Interviewer: The target is a VapC45 PIN like domain-containing protein: MSSPRNTASAKRKSKRSAERNSSAQKSSPPPEFLLDRCLGKGVAIGLAELGWIIHRITDHFPNDAQAITDEEWIDYGLCHGWIPLCKDSRIKSRPAERRPLVDHDAPLFYLDNQQLVITEMIARFHSAQAAIYRAIRRGGAAAYAVGPVGQRLRKTWP

The starting nanobody is: EVQLVESGGGLVQTGDSLRLSCAASGSTSNIQQSAWFRQAPGKQRELVARVNQYGGEKYADFAKVRFTISRDTAKQTVYLQMSSLRPEDTAVYYCAVLIKSKRYWGQGTQVTVSS

Computed backbone of the complex, before any changes:
């Protein structure tokens, strides 16, 4: 080895901390999300106020996104790097909705109760934020149920 | 379109290290995944390692200990650091990126490990 002195000194390495030694990790963008129409504007505003980067499908499709399929908006979002958040998920019973997740090697997150008020929907997503971010970083096509505050994120597919 | 150019392959001895590089150019916005695959003569192409846009890494079992994938997003380059090379690592190594559900491939670089 002609003088590739890997004498990156210990102090330079400690000064750079663990994040600098993995430039891919340091340059990773924060996750951004695309919200299902059914979650509504109140959930989007609430999560954004809590620091989430939120996109709404109604801002991206005509007719308040009423004509677009789950496969279509999920694929659209994932092409932009936006992770789908859903009010519920029929992914277990509708394999075609899994295709965008497989194509993009990415997860989807949904609420496991369809009768929640807005404040509880926000609380569930936000209390699970660290787990959601870890699942996104890990990657892999999967669906995760977001349960009551305090419960662990639960992979429900595959 | 997207163009990928691999470099760093060659003939080395058992136990040596090599670093493969893959430079991406063209329409490289929104790369969702960068990966290395390999194909030995008469074998199917197989994943070696991938890193996603969030920095999450996945390795094939044979690569977990000896190989490290990394990215330099400023240079649009992905690397594969290979250590403790063995003759069974002999293969053409291909770089790949995933953009909008489409996978783009490089031309491959030959790695040959002699005993």
């Amino acid at each position: 080895m002609s003088s590739p002195r890997n004498t990156a000194s210990a102090k330079r390495k400690s000064k750079r901390s663990a994040e600098r030694n993995s430039s891919a990790q340091k340059s990773s963008p924060p996750p951004e999300f695309l919200l299902d129409r059914c979650l509504g504007k109140g959930v989007a505003i609430g999560l954004a106020e809590l620091g989430w980067i939120i996109h709404r499908i109604t801002d991206h499709f005509p007719n308040d996104a009423q004509a677009i399929t789950d496969e279509e908006w999920i694929d659209y979002g994932l092409c932009h790097g936006w992770i789908p958040l859903c009010k519920d998920s029929r992914i277990k019973s509708r394999p075609a909705e899994r295709r965008p997740l497989v194509d993009h090697d990415a997860p989807l997150f949904y609420l496991d109760n369809q009768q929640l008020v807005i404040t509880e929907m926000i609380a569930r997503f936000h209390s699970a934020q660290a787990a959601i971010y870890r699942a996104i970083r890990r990657g892999g096509a999967a669906a995760y149920a977001v349960g009551p505050v305090g419960q662990r994120l639960r992979k429900t597919w595959p | 379109e997207v163009q990928l150019v691999e470099s760093g392959g060659g003939l080395v001895q058992t136990g040596d290290s090599l670093r493969l590089s893959c430079a991406a150019s063209g329409s490289t916005s929104n790369i969702q995944q960068s990966a290395w695959f390999r194909q030995a003569p008469g074998k199917q192409r197989e994943l070696v390692a991938r890193v996603n846009q969030y920095g999450g890494e996945k390795y094939a079992d044979f690569a977990k200990v000896r190989f490290t994938i990394s990215r330099d997003t400023a240079k649009q380059t992905v690397y594969l650091q290979m250590s403790s090379l063995r003759p069974e690592d002999t293969a053409v190594y291909y770089c790949a990126v995933l953009i909008k559900s489409k996978r783009y491939w490089g031309q491959g670089t030959q790695v040959t490990v002699s005993s």

Designer: All structures and binding changes here are computed predictions, unconfirmed by measurement.

Interviewer: Numbering each chain sequentially, characterise the outcome of the binder mutations Gln32 to His and Lys100 to Glu.

Designer: Impaired binding is predicted. Gln32, in CDR1, hydrogen-bonds to the target's His104 and Leu78 backbone, while Lys100, in CDR3, rests against target Cys79. The variant has no reliable pose, so neither mutation can be singled out.

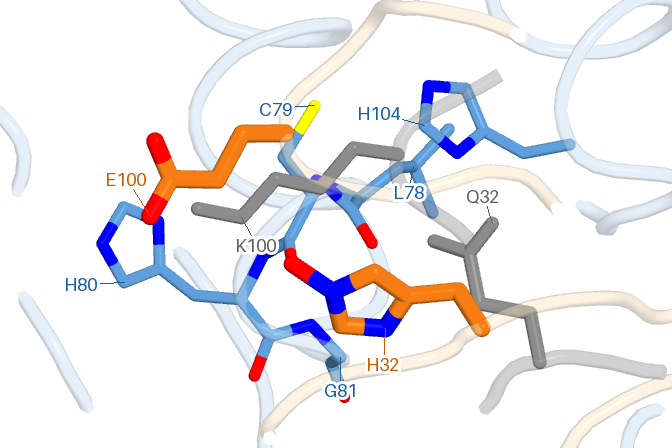
Gln32 to His and Lys100 to Glu near target Leu78, Cys79 and His104, with old side chains gray, new ones orange and target residues blue. Throughout, dashed lines are the polar contacts of just the one model drawn; the description keeps to bonds found in a majority of the models.

Interviewer: Would Tyr54 to Trp, Gly55 to Ala and Ser101 to Asp be a step backward?

Designer: Yes, predicted binding worsens. In CDR2, Tyr54 lies against target Pro31, Ile136 and Arg137, with Gly55 at the fringe, while Ser101 hydrogen-bonds to target His104. The replacements' contacts are uncertain.

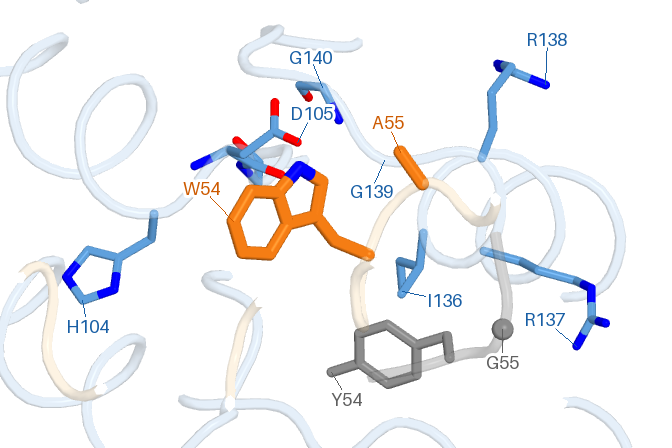
Tyr54 to Trp and Gly55 to Ala, overlaid on the earlier pose, with target Ile136 and Arg137.

Interviewer: What's the verdict on Asn30 to Asp with Lys100 to His?

Designer: Unfavourable, with weaker predicted binding. Both original residues meet target Cys79, Asn30 only faintly. Without a dependable pose, the cause stays open.

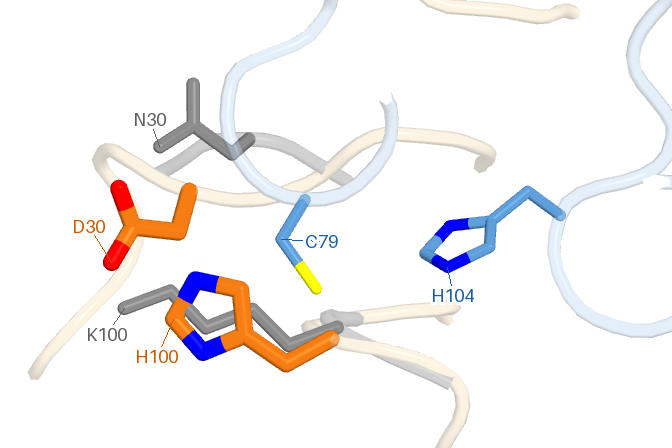
Asn30 to Asp and Lys100 to His, with target Cys79 and His104.

Interviewer: Characterise Lys100 to Leu with Ser101 to Asp.

Designer: Modelled binding is impaired, and the pose is unsettled. Leucine could plausibly still cover target Cys79, but aspartate may be repelled by the target's nearby Asp103.

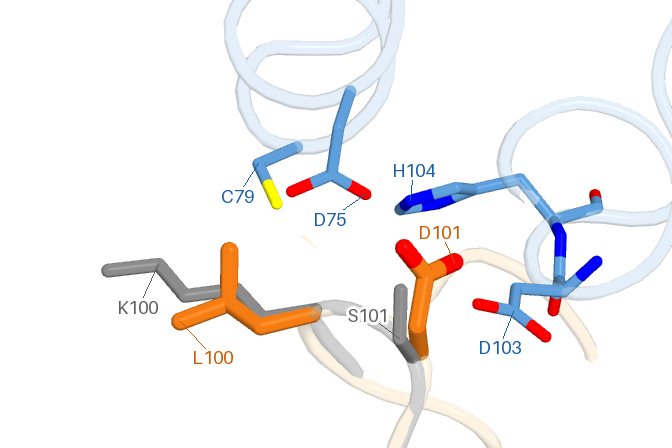
Lys100 to Leu and Ser101 to Asp, overlaid on the earlier pose, with target Cys79, Asp103 and His104.

Interviewer: Would Arg50 to Thr set the binder back?

Designer: Yes, predicted binding worsens. Arg50, in CDR2, forms a salt bridge with target Asp105 and a hydrogen bond to the Arg138 backbone. The variant cannot be placed reliably, but short, neutral threonine cannot supply that bridge.

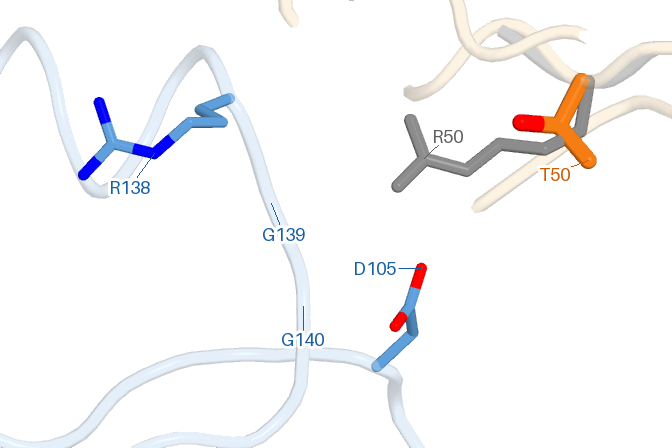
Arg50 to Thr, overlaid on the earlier pose, with target Asp105 and Arg138.

Interviewer: What's the verdict on Gly55 to Thr, Leu98 to Thr and Ser101 to Gly?

Designer: Unfavourable, with weaker computed binding and no clear pose. Leu98 and Ser101 both lean on target His104, so shrinking them together may leave its ring poorly supported.

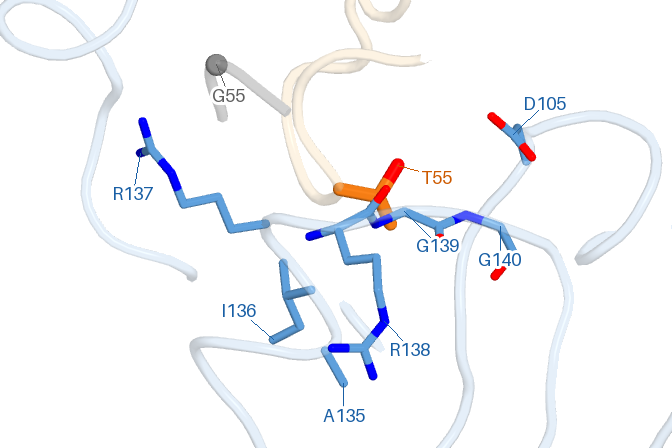
Gly55 to Thr, overlaid on the earlier pose, with target Ile136 and Arg137.

Interviewer: Characterise Tyr54 to Leu.

Designer: Impaired binding is expected. Leucine lacks tyrosine's broad ring and the hydroxyl available to bond with the target's Gly81 backbone. Either may matter, though the new contacts are unresolved.

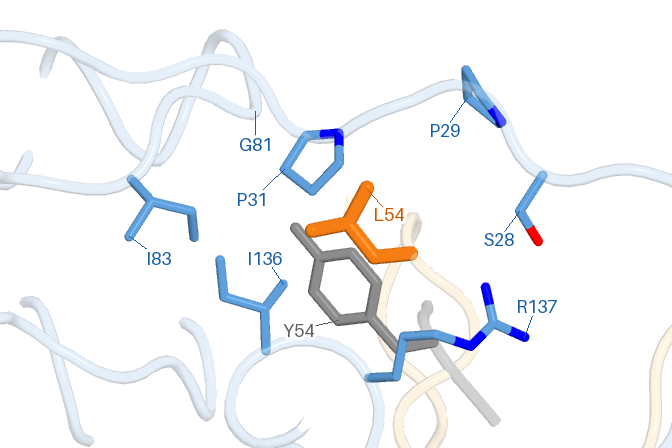
Tyr54 to Leu, with target Pro31, Gly81, Ile136 and Arg137.

Interviewer: Would Gln32 to Arg with Arg50 to Lys be a step backward?

Designer: No, a large predicted step forward, and this replaces the starting design as the current lead. Arg32 trades glutamine's partners for hydrogen bonds to the backbone of target Cys79 and His80. Lys50 keeps the Asp105 salt bridge but gives up the Arg138 bond.

Elsewhere, binder Lys58 gains contact with target Arg138 and Gly139, while Ser101 loses its hydrogen bond to His104. Keeping the positive charge may let the interface resettle, but neither mutation earns sole credit.

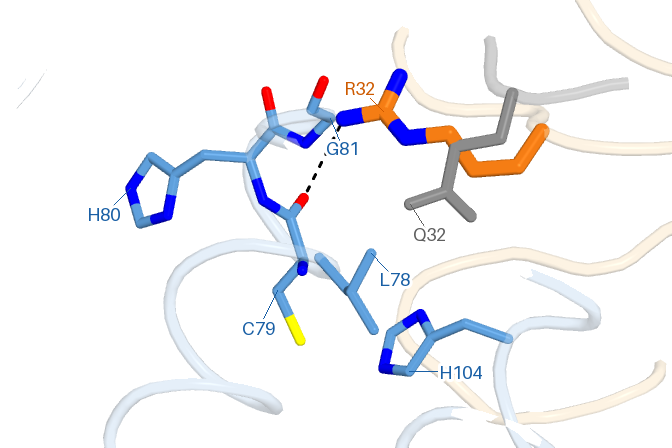
Gln32 to Arg, with target Leu78, Cys79, His80 and His104.

Interviewer: What's the verdict on Tyr54 to Trp alone?

Designer: Unfavourable: predicted binding is weaker than the current lead's. The larger ring reaches target Ile83 but leaves Pro29. Although Arg32 gains a bond to the target's Leu78 backbone, Lys58 loses its new contacts and Leu98 leaves target His104, which may outweigh the gains.

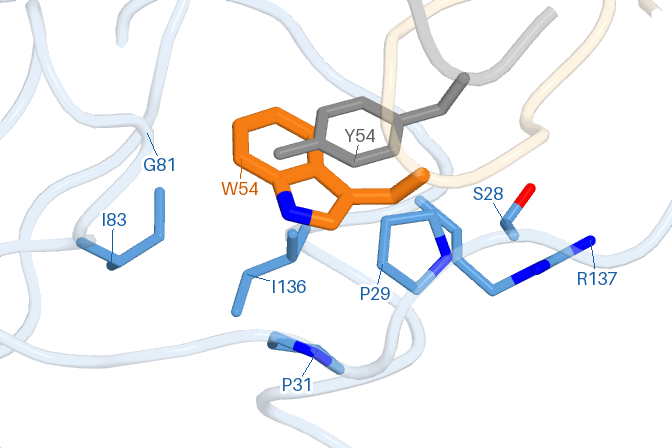
Tyr54 to Trp, with target Pro29, Pro31, Ile83 and Ile136.

Interviewer: Characterise Tyr54 to Trp together with Lys100 to Glu and Ser101 to Gly.

Designer: Greatly improved binding is predicted, and all three join the current lead. Trp54 again reaches target Ile83, and now hydrogen-bonds to the Pro29 backbone. Glu100 sits against Cys79 as lysine did. Gly101 replaces serine's packing against target Asp103 and His104 with a backbone hydrogen bond to His104. Perhaps the altered CDR3 accommodates tryptophan, since Leu98 now keeps its contact.

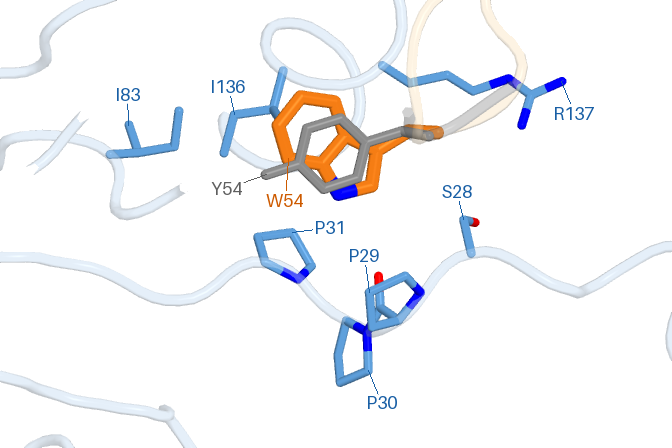
Tyr54 to Trp, with target Pro29, Ile83, Ile136 and Arg137.

Interviewer: Would Gly101 to Asp be a step backward?

Designer: Yes, modelled binding worsens sharply, leaving no trustworthy pose. Aspartate may disturb the backbone's approach to target His104 and bring like charge near Asp103.

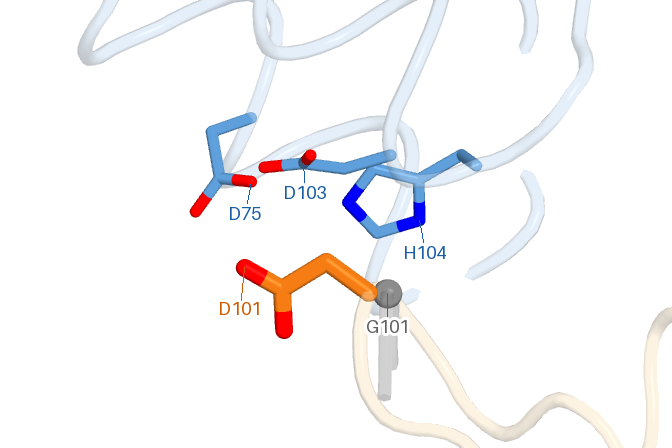
Gly101 to Asp, overlaid on the earlier pose, with target Asp103 and His104.

Interviewer: What's the verdict on Arg32 to Ser with Leu98 to Gly?

Designer: Strongly unfavourable for predicted binding. The placement is uncertain, but serine is probably too short for arginine's bonds to target Cys79 and His80, and glycine has no side chain to cover His104.

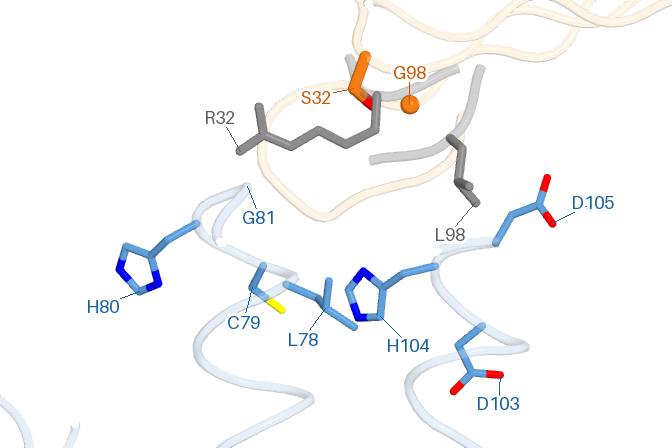
Arg32 to Ser and Leu98 to Gly, overlaid on the earlier pose, with target Cys79, His80 and His104.

Interviewer: Characterise Asn52 to Ser with Leu98 to Phe.

Designer: Computed binding is severely impaired, with no convincing pose. Serine may fall short of the target's Arg137 backbone, to which Asn52 hydrogen-bonds from CDR2, and phenylalanine may crowd His104.

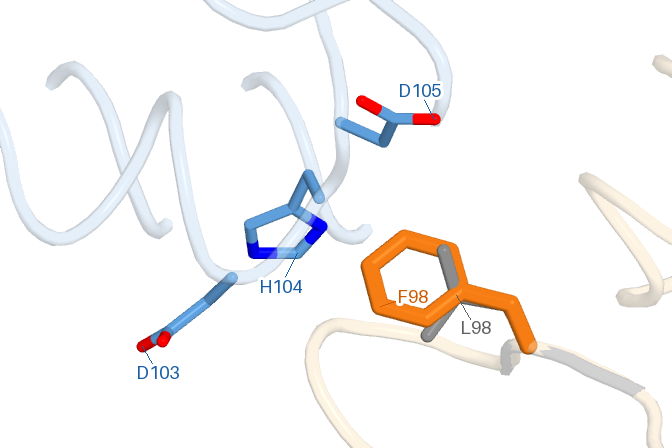
Leu98 to Phe, overlaid on the earlier pose, with target His104 and Asp105.

Interviewer: Would Arg32 to Lys, Asn52 to Phe and Leu98 to Ile set the binder back?

Designer: Yes, predicted binding is far worse. Phenylalanine cannot make asparagine's side-chain hydrogen bonds, and even the conservative swaps could alter the fit at target Cys79, His80 and His104. No firm pose separates these possibilities.

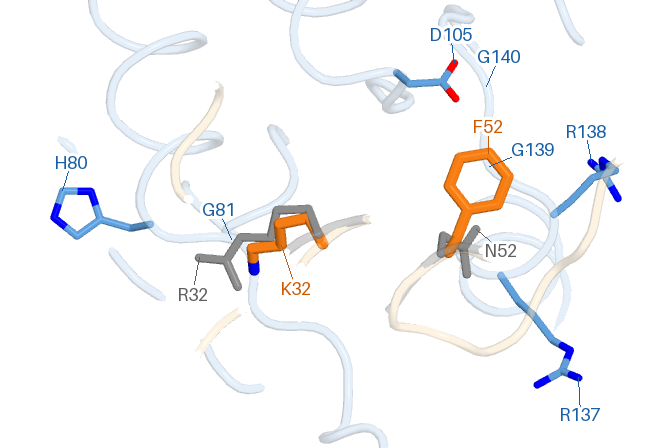
Arg32 to Lys and Asn52 to Phe, overlaid on the earlier pose, with target His80 and Arg137.

Interviewer: What's the verdict on Arg32 to His?

Designer: Favourable: predicted binding improves, making this the current lead. Histidine exchanges arginine's bonds for one to the target's Leu78 backbone and nestles against Cys79, which may suit a compact polar ring. Binder Asn52 also gains a bond to the Ile136 backbone. His32 and Glu100 fared worse in the starting design, so their value apparently depends on the other mutations.

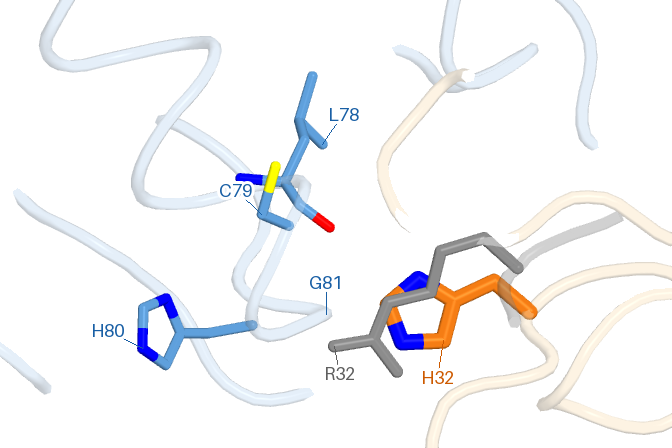
Arg32 to His, with target Leu78, Cys79 and His80.

Interviewer: Characterise Trp54 to Tyr, Glu100 to Lys and Gly101 to Ser.

Designer: Greatly impaired binding is predicted. In the current lead, Trp54 lies against target Pro31, Ile83, Ile136 and Arg137, Glu100 meets Cys79, and Gly101 now only grazes Asp103 and His104. The reversal gives no reliable pose, supporting the trio without isolating any member.

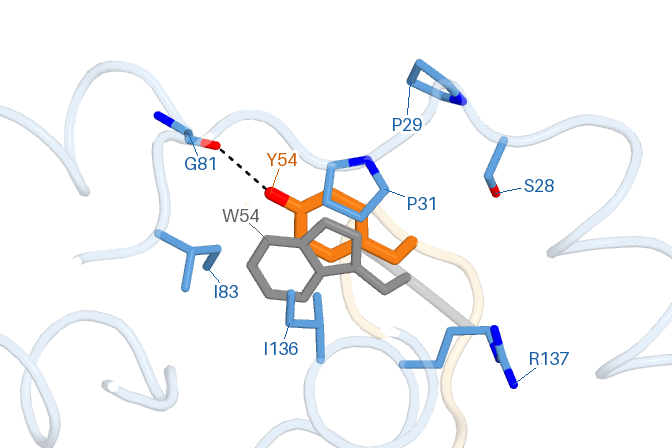
Trp54 to Tyr, with target Pro31, Ile83, Ile136 and Arg137.

Interviewer: Which design comes out best overall?

Designer: The one carrying His32, Lys50, Trp54, Glu100 and Gly101, predicted to bind far better than the start: EVQLVESGGGLVQTGDSLRLSCAASGSTSNIHQSAWFRQAPGKQRELVAKVNQWGGEKYADFAKVRFTISRDTAKQTVYLQMSSLRPEDTAVYYCAVLIEGKRYWGQGTQVTVSS

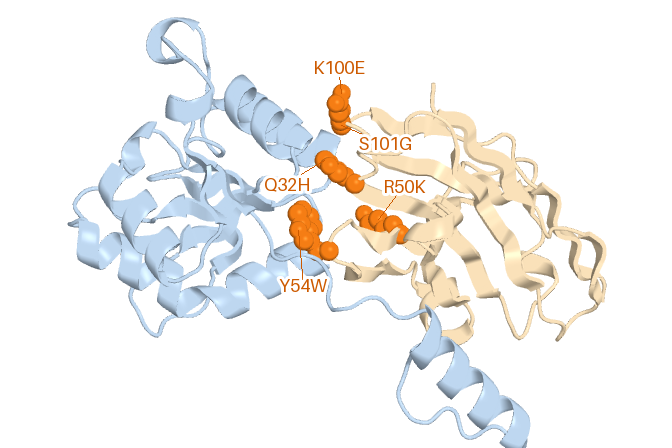
The final complex, with the target pale blue, the binder pale orange and side chains that differ from the start as orange spheres.

Interviewer: What does this target want from a binder?

Designer: The predictions favour a positive charge at binder position 50 facing target Asp105, which the unchanged Gln33 also hydrogen-bonds. They favour histidine at 32 against Leu78 and Cys79, and tryptophan at 54 on the hydrophobic patch of Pro31, Ile83 and Ile136, when accompanied by Glu100 and Gly101. Asn52, bonding to the target backbone, and Leu98, covering His104, look worth keeping, though neither is changed alone.

They discourage threonine at 50, leucine at 54 and aspartate at 101. Above all, they favour judging mutations in combination, because a side chain that weakens predicted binding in one setting can belong to the best design in another.